# Shaping a minibinder against a SnoaL-like protein

An oily surface fringed with polar groups poses a double problem: a binder must cover the hydrophobic side chains without stranding their neighbours away from water or hydrogen-bond partners. The site considered here, on a SnoaL-like domain-containing protein from Pseudomonadota, presented such a mixture, with many aromatic rings.

Target sequence: MSYSPCPSTEEAVTRIIVFFEQLTPGDVAAIDRFYAPQARFKDPFNEVQGVAPIQQIFSHMFVALHEPRFVVTGRVVQGAQCFLTWDFVFRFRNFQQGRTQTVRGVSHLVLDAQGLITLHRDYWDAAEELYEKLPVVGWLMRWLKKRASS

Starting binder, 69 residues in three helices: SLEEFLARVRRLIRELRDRADALPGEEDAAKRRELRAMADALEDMERNGQSPMIISAAMKFIREWLEEN

In silico complex, binder last:
Amino acid sequence: MSYSPCPSTEEAVTRIIVFFEQLTPGDVAAIDRFYAPQARFKDPFNEVQGVAPIQQIFSHMFVALHEPRFVVTGRVVQGAQCFLTWDFVFRFRNFQQGRTQTVRGVSHLVLDAQGLITLHRDYWDAAEELYEKLPVVGWLMRWLKKRASS
Amino acid sequence: SLEEFLARVRRLIRELRDRADALPGEEDAAKRRELRAMADALEDMERNGQSPMIISAAMKFIREWLEEN
């Protein structure tokens, strides 16, 4: 059986989740294995295109943290896209060092035929309120569809 | 925008230091130290180019701390 150049979307999403959950400050260099060369990244404060600037965003996220890690808490896969819910768990290095911090967020990922990310949009500025007030995945999907169709 | 975010960060830093300066007594020494430590931490995060996501988490914790203390 020869290698398939086109993994299923579910297979690609599983690979991506493993990558995110195993990502460490030292492993950010491997990001090009998961992002298309012209991938776009967006979050509340950033909008960049290309693997190098995306790599830089991830590198800055991990600066001066104890034991930073992503924990993916849910996935919804549809067509060539998915929504992942996650917790980013860490401790601050310089204050409240014994307290575990959690940032909750959602990533919208769009994949190409090779299973590489072409669009990655993070929602974390408002996601905590939505996450606590409504059924998380189903409501968020409908809310995002509504904004995208505007 | 990023500029508005950073302005909020700097405003919170000033507020923490002002509150610390307003606590003159020795019985307030621990609270004064905590306020200054939080301000210094935020300033270091901004200076070192920390992600807005992480800075926002720090600000949220600090605002909750201020409400309780």

All structures and outcomes here were predicted by computation, and none was measured.

Initially, Pro52, Met53 and Ile54 of the binder's third helix lay against a largely aromatic patch, while its second and third helices met the target loop bearing Phe92 and Phe95. Each mutant was made from and compared with the working design, the best so far. Changes were kept only where stated.

## Mutant 1

S1R with F5P was predicted to be severely damaging, and no reliable complex emerged. Binder Ser1 had only grazed target Phe45, whereas Phe5 had rested against it. Proline removed that ring and may have distorted the first helix, although the changes were not separated.

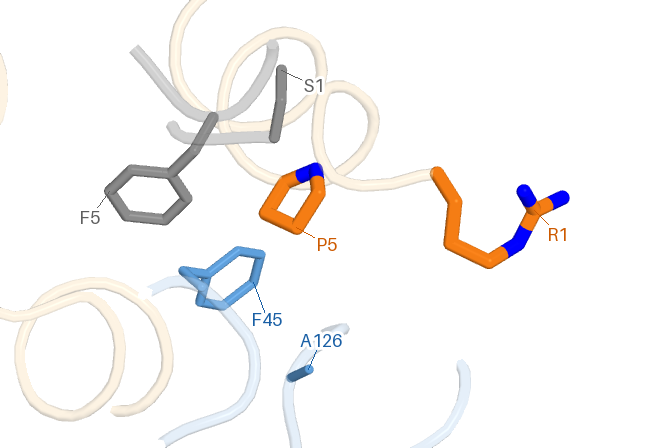
F5P and S1R near target Phe45 and Ala126, with old side chains gray, new ones orange and target residues blue. Throughout, dashed lines are the polar contacts of just the one model drawn; the description keeps to bonds found in a majority of the models.

## Mutant 2

E34H, A58H and F61Y were expected to reduce affinity sharply. Binder Glu34 had hydrogen-bonded to target Gln96, while Ala58 and Phe61 had both met target Phe95. The mutant could not be placed confidently, perhaps because larger, more polar groups crowded this aromatic loop.

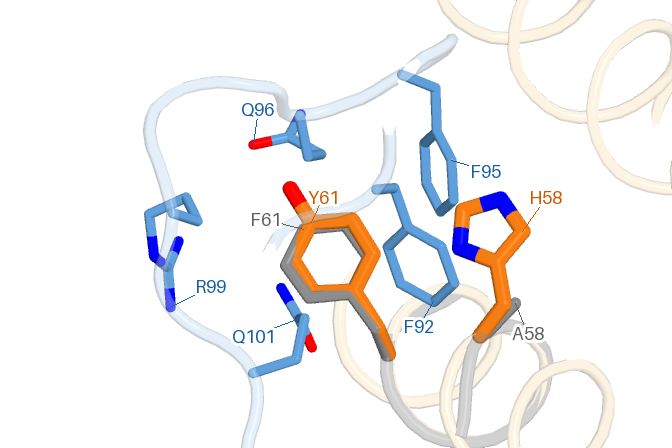
F61Y and A58H laid onto the earlier pose, beside target Phe92, Phe95 and Gln96.

## Mutant 3

A57Q and E67A were expected to enhance affinity, and both were kept. Binder Ala57 had scarcely reached the target, but glutamine lay against target Phe90 and Val103 and hydrogen-bonded to Gln101. Its methylenes and amide plausibly suited this mixed strand surface. Binder position 67 made no lasting contact in either form.

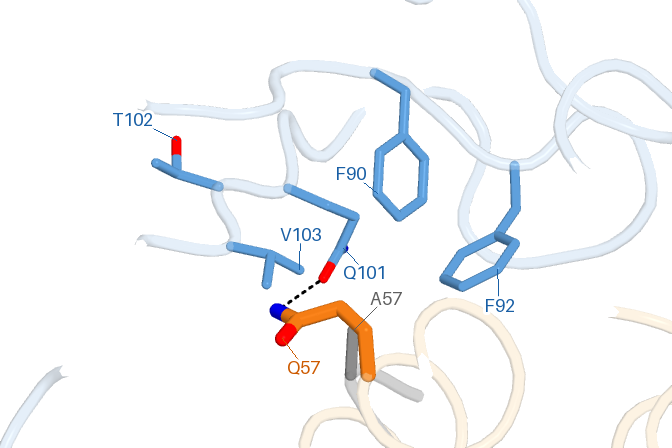
A57Q beside target Phe90, Gln101 and Val103.

## Mutant 4

With P52A and M53N, the design was predicted to bind far worse, and its placement became uncertain. Binder Pro52 had touched target Phe45 and Trp124, and binder Met53 had nestled among target Met61, Trp86, Phe88, Val103 and Trp124. Short, polar asparagine probably filled that greasy pocket poorly.

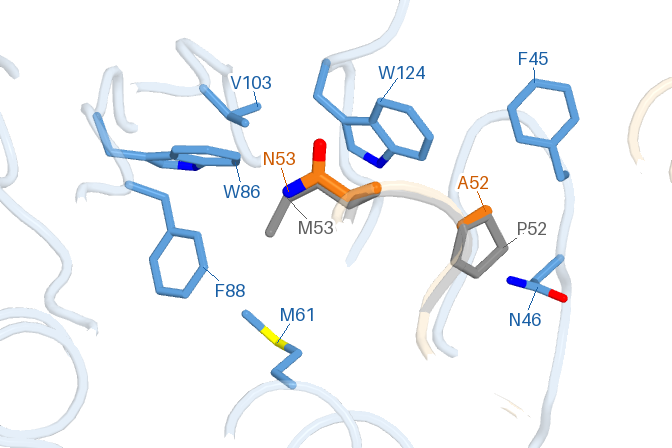
M53N and P52A laid onto the earlier pose, near target Phe45, Trp86 and Trp124.

## Mutant 5

E34K and F61I were predicted to be advantageous and entered the working design. Binder Lys34 gave up the hydrogen bond to target Gln96, while Ile61 retained target Phe95 and Gln96 but left Arg99. The benefit may have arisen elsewhere, as binder Ser51 gained a backbone hydrogen bond to target His60, replacing one from binder Gly49, and binder Gln57 reached target Phe92.

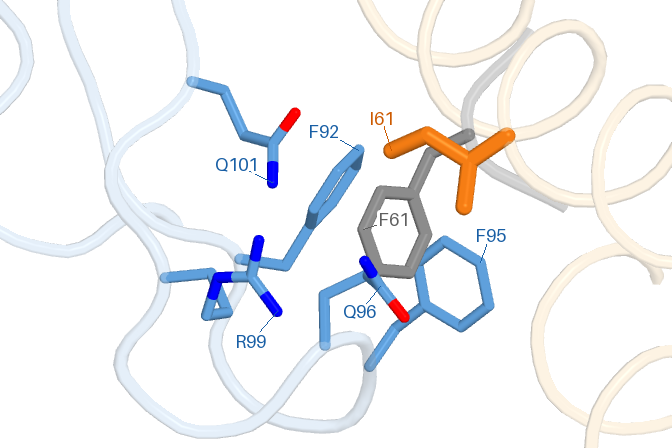
F61I beside target Phe95, Gln96 and Arg99.

## Mutant 6

M53Q, A58I and I61L were expected to hurt greatly, and yielded no trustworthy pose. A polar amide again replaced the binder's pocket-filling Met53, while isoleucine added bulk where Ala58 had met target Phe92 and Phe95. Either could have been responsible, as could the reshaped binder residue 61.

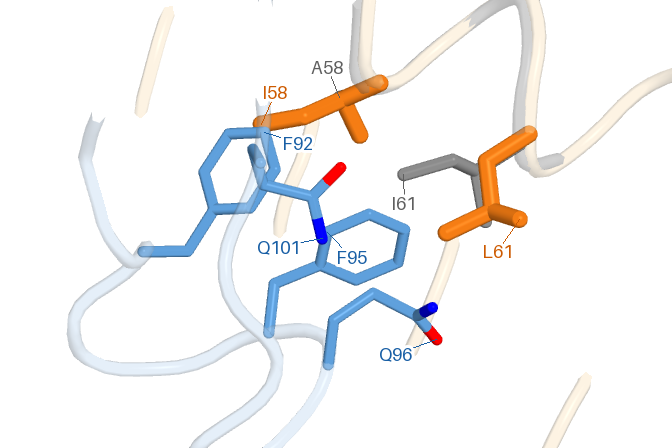
I61L and A58I laid onto the earlier pose, near target Phe92 and Phe95.

## Mutant 7

M59L with I61R was predicted to bind much worse. Binder position 59 remained without steady contact. Arg61 left target Phe95 and Gln96, hydrogen-bonding to target Gln101 beside the like-charged Arg99. Repulsion may have contributed, along with the loss of binder Ser51's backbone bond.

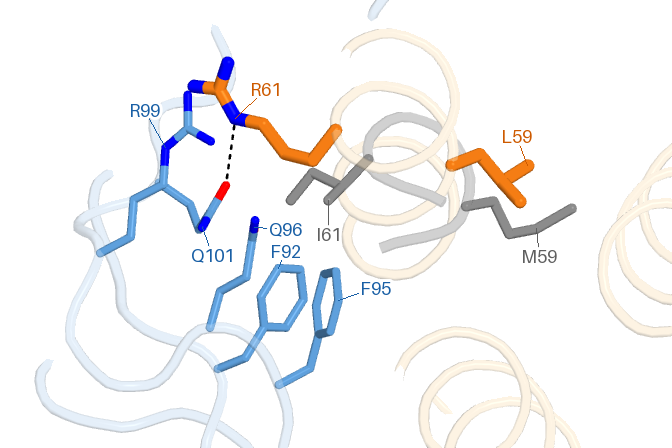
I61R and M59L, with target Phe95, Arg99 and Gln101.

## Mutant 8

D18E, S56L and I61R together were predicted to be highly damaging. Binder Asp18 had lacked a steady partner, Ser56 had brushed target Phe45 and Trp124, and Ile61 had leaned on target Phe95 and Gln96. Without a dependable new pose, the cause remained unclear.

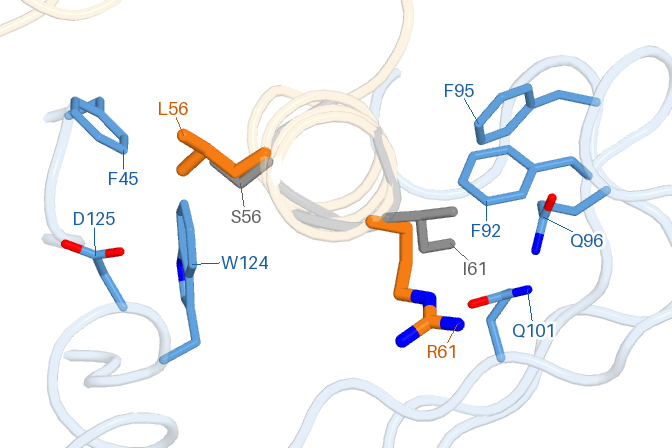
I61R and S56L laid onto the earlier pose, near target Phe45, Phe95 and Trp124.

## Mutant 9

E46D, M59L and I61R were expected to help, and all three were carried forward. This time binder Arg61 kept target Phe95 and Gln96 while hydrogen-bonding to Gln101, which perhaps offset the nearby charge of target Arg99. Binder Leu2 also reached target Phe45, and binder Gly49 regained its bond to target His60.

Only E46D distinguished this design from mutant 7. Since binder position 46, in the second helix, had no steady target partner before or after, its contacts did not explain the reversal.

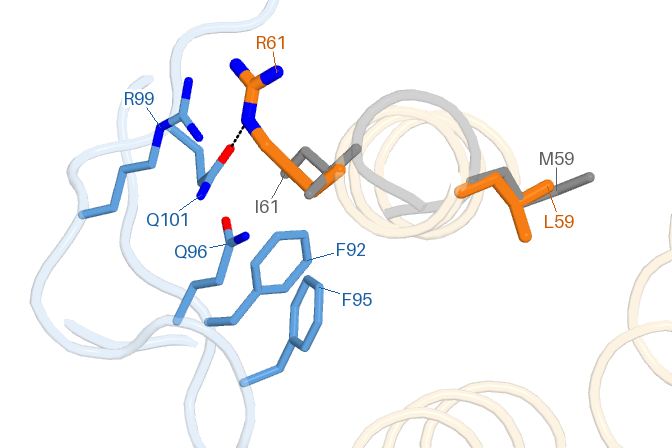
I61R and M59L, with target Phe95, Gln96, Arg99 and Gln101.

## Mutant 10

K31R, Q57A and W65Y were expected to reduce affinity. Binder positions 31 and 65 stayed clear of the interface. The likelier cause was Ala57, too short to preserve glutamine's packing or its hydrogen bond to target Gln101.

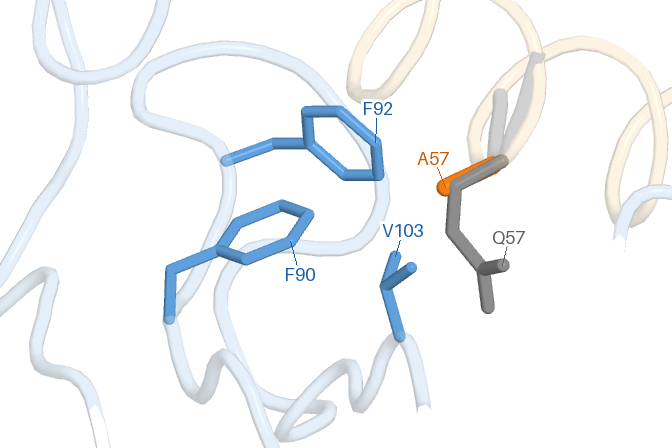
Q57A near target Phe90, Phe92 and Val103, with the old binder laid onto the new pose.

## Mutant 11

D18E and S56L were predicted to be tolerated, without clear gain, and were not kept. Binder position 18 remained unengaged. Where Ser56 had skimmed target Trp124, leucine met target Phe45, Trp124, Ala127, Leu130 and Tyr131 in a shifted pose. A broader interface thus did not guarantee better predicted binding.

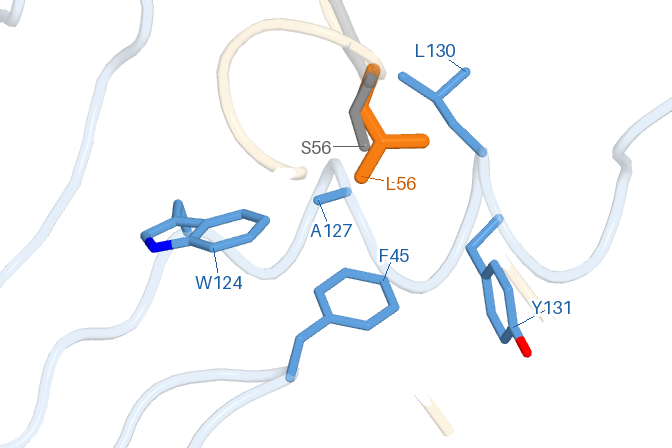
S56L near target Trp124, Leu130 and Tyr131, with the old binder laid onto the new pose.

## Mutant 12

The combination F5Y, M45F and Q57N was predicted to bind far worse. Binder Tyr5 still met target Phe45, and the new ring at binder position 45 kept target Phe92 and added Asn94. Binder Asn57 preserved the bond to target Gln101 but lost Phe90 and Phe92, suggesting that glutamine's length mattered too. Binder Ser51's backbone bond also disappeared.

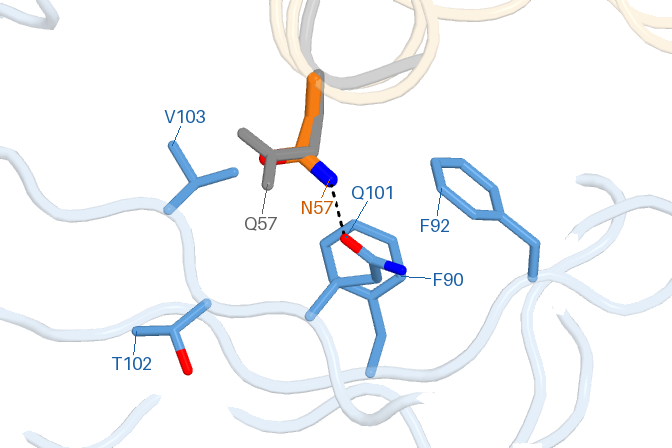
Q57N near target Phe90 and Gln101, with the old binder laid onto the new pose.

## Mutant 13

S1K and Q50E were expected to hurt. Binder Lys1 gained packing against target Phe45, but binder residue 50 moved its hydrogen bond from the backbone of target Val63 to that of Ala64. The pose shifted and both bonds to target His60 vanished, possibly outweighing the gain.

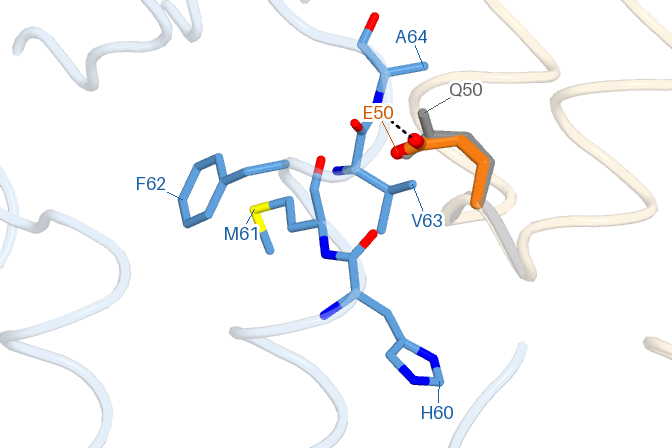
Q50E near target Val63 and Ala64, with the old binder laid onto the new pose.

## Mutant 14

S1Q with S51N was expected to reduce affinity greatly. Binder residue 1 remained marginal. Asn51 still touched target Met61 but lost the backbone bond to His60, and binder Ile54 left target Phe92 as the pose moved. The larger side chain may have displaced the binder's loop.

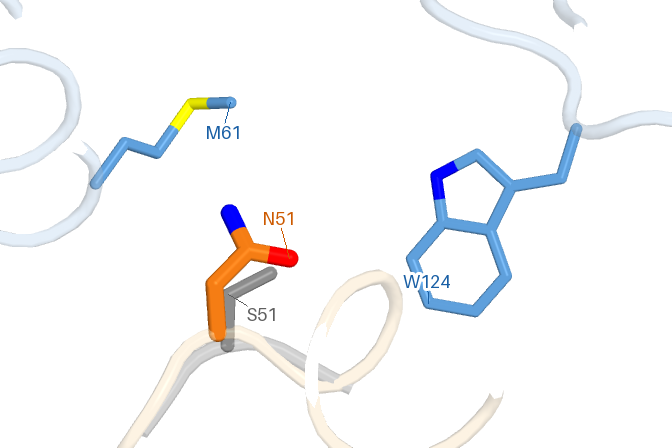
S51N near target Met61 and Trp124, with the old binder laid onto the new pose.

## Mutant 15

D18E and K34E were predicted to be roughly neutral, leaving the working design unchanged. Neither binder position held a steady contact, and the restored Glu34 did not recover its bond to target Gln96.

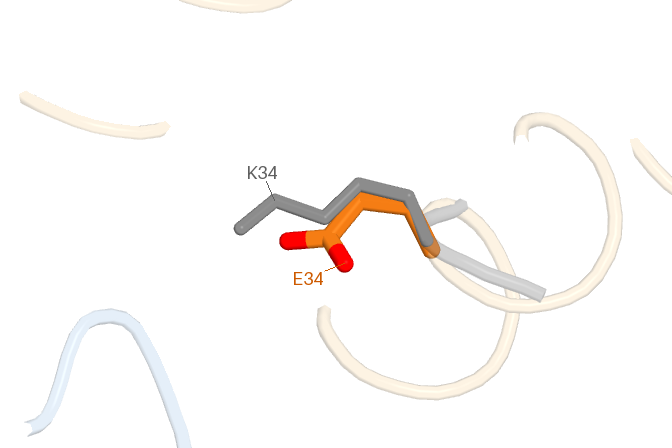
K34E, with no target residue close enough to draw.

## Mutant 16

M38I and Q50I were predicted to be damaging. Binder Ile38 maintained contact with target Phe95. Ile50 still lay against target Val63, but its hydrocarbon side chain could not hydrogen-bond to that backbone, which may explain why the pose shifted.

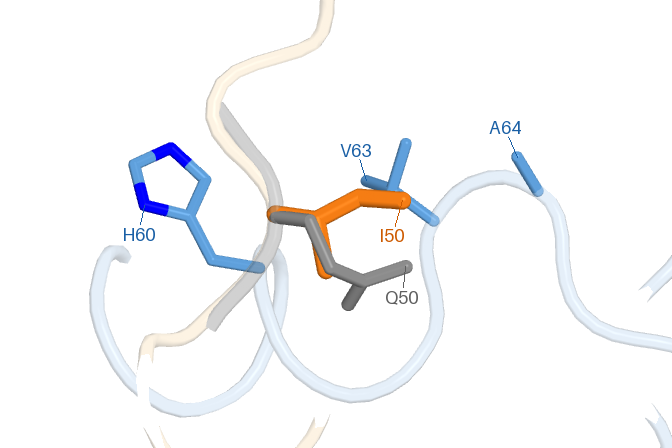
Q50I near target His60 and Val63, with the old binder laid onto the new pose.

## Mutant 17

P52A and I54R were expected to hurt severely, and no convincing complex formed. Binder Ile54 had sat among target Leu65, Phe88, Phe90 and Phe92, where burying a charge would probably be costly. Removing binder Pro52 from target Phe45 may have compounded the harm.

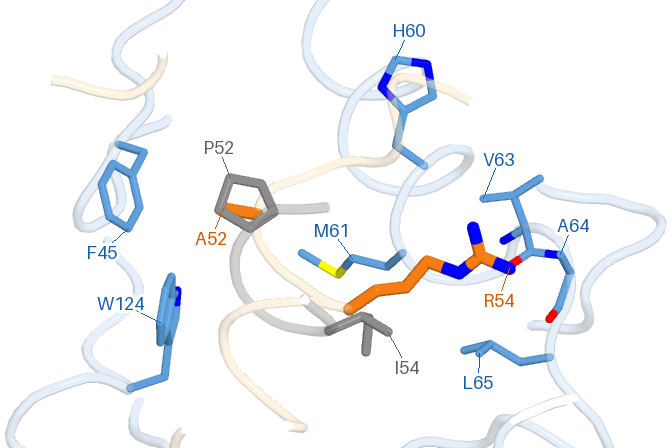
I54R and P52A laid onto the earlier pose, near target Phe45, Met61 and Leu65.

## Mutant 18

With I54A, Q57F and R61E, binding was predicted to be much worse, and the pose was unresolved. The changes shrank a hydrophobic anchor and replaced both binder side chains bonded to target Gln101, so no single one could be blamed.

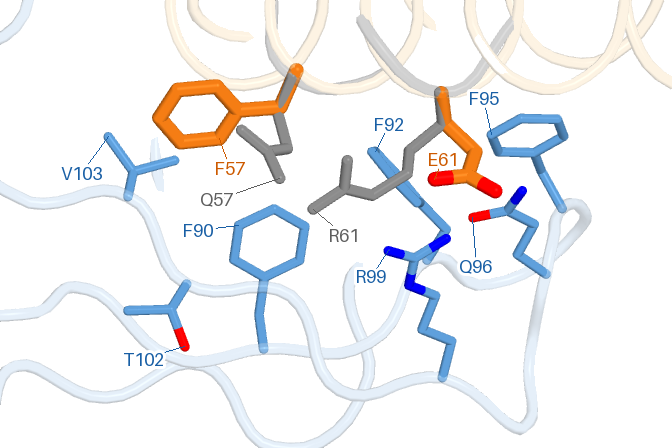
Q57F and R61E laid onto the earlier pose, near target Phe90, Phe95 and Arg99.

## Mutant 19

N48R with Q57A was predicted to bind worse. Binder Arg48 settled against target Ala64, which asparagine had only grazed. However, Ala57 again surrendered glutamine's strand contacts, and binder Ser51 lost its backbone bond. Alongside mutant 10, this pointed to Q57A as the probable liability.

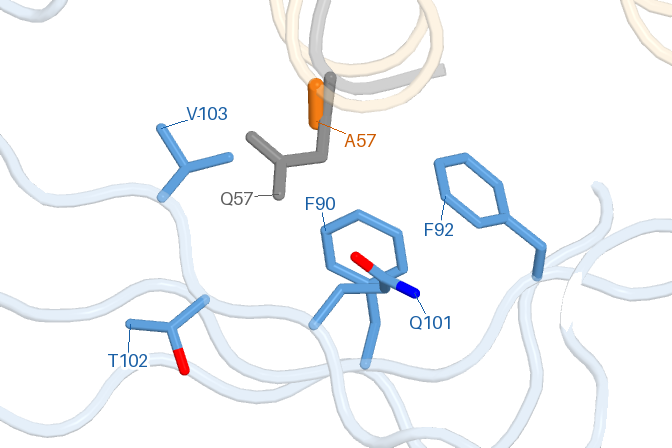
Q57A beside target Phe90, Gln101 and Val103.

## What the predictions favored

Mutant 9 was the best design overall, with a confidently modelled interface and far better predicted binding than the start. It carried E34K, E46D, A57Q, M59L, F61R and E67A.

Final sequence: SLEEFLARVRRLIRELRDRADALPGEEDAAKRRKLRAMADALEDMDRNGQSPMIISQALKRIREWLAEN

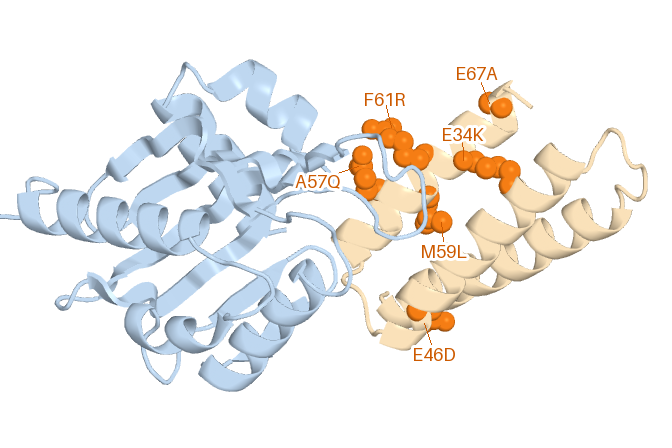
The final complex, with the target pale blue, the binder pale orange and side chains differing from the start as orange spheres.

The predictions favored a hydrophobic centre, with binder Met53 and Ile54 among the target's aromatic rings and Pro52 and a small Ala58 alongside. Binder Phe5, Met38, Met45 and Ile62 covered outlying target phenylalanines. At the rim, they favored polar groups of suitable reach: Gln50 and a compact Ser51 bonding to the target backbone, and Gln57 combining packing with a bond to target Gln101. Binder position 61 accepted isoleucine or arginine, the latter only alongside Asp46.

Mutants that put polar or charged groups at binder positions 53 or 54, enlarged Ala58, shortened Gln57, placed proline in the first helix or disturbed the loop at 50 and 51 were all predicted to bind worse. Although each of these changes came with others, the predictions favored avoiding them.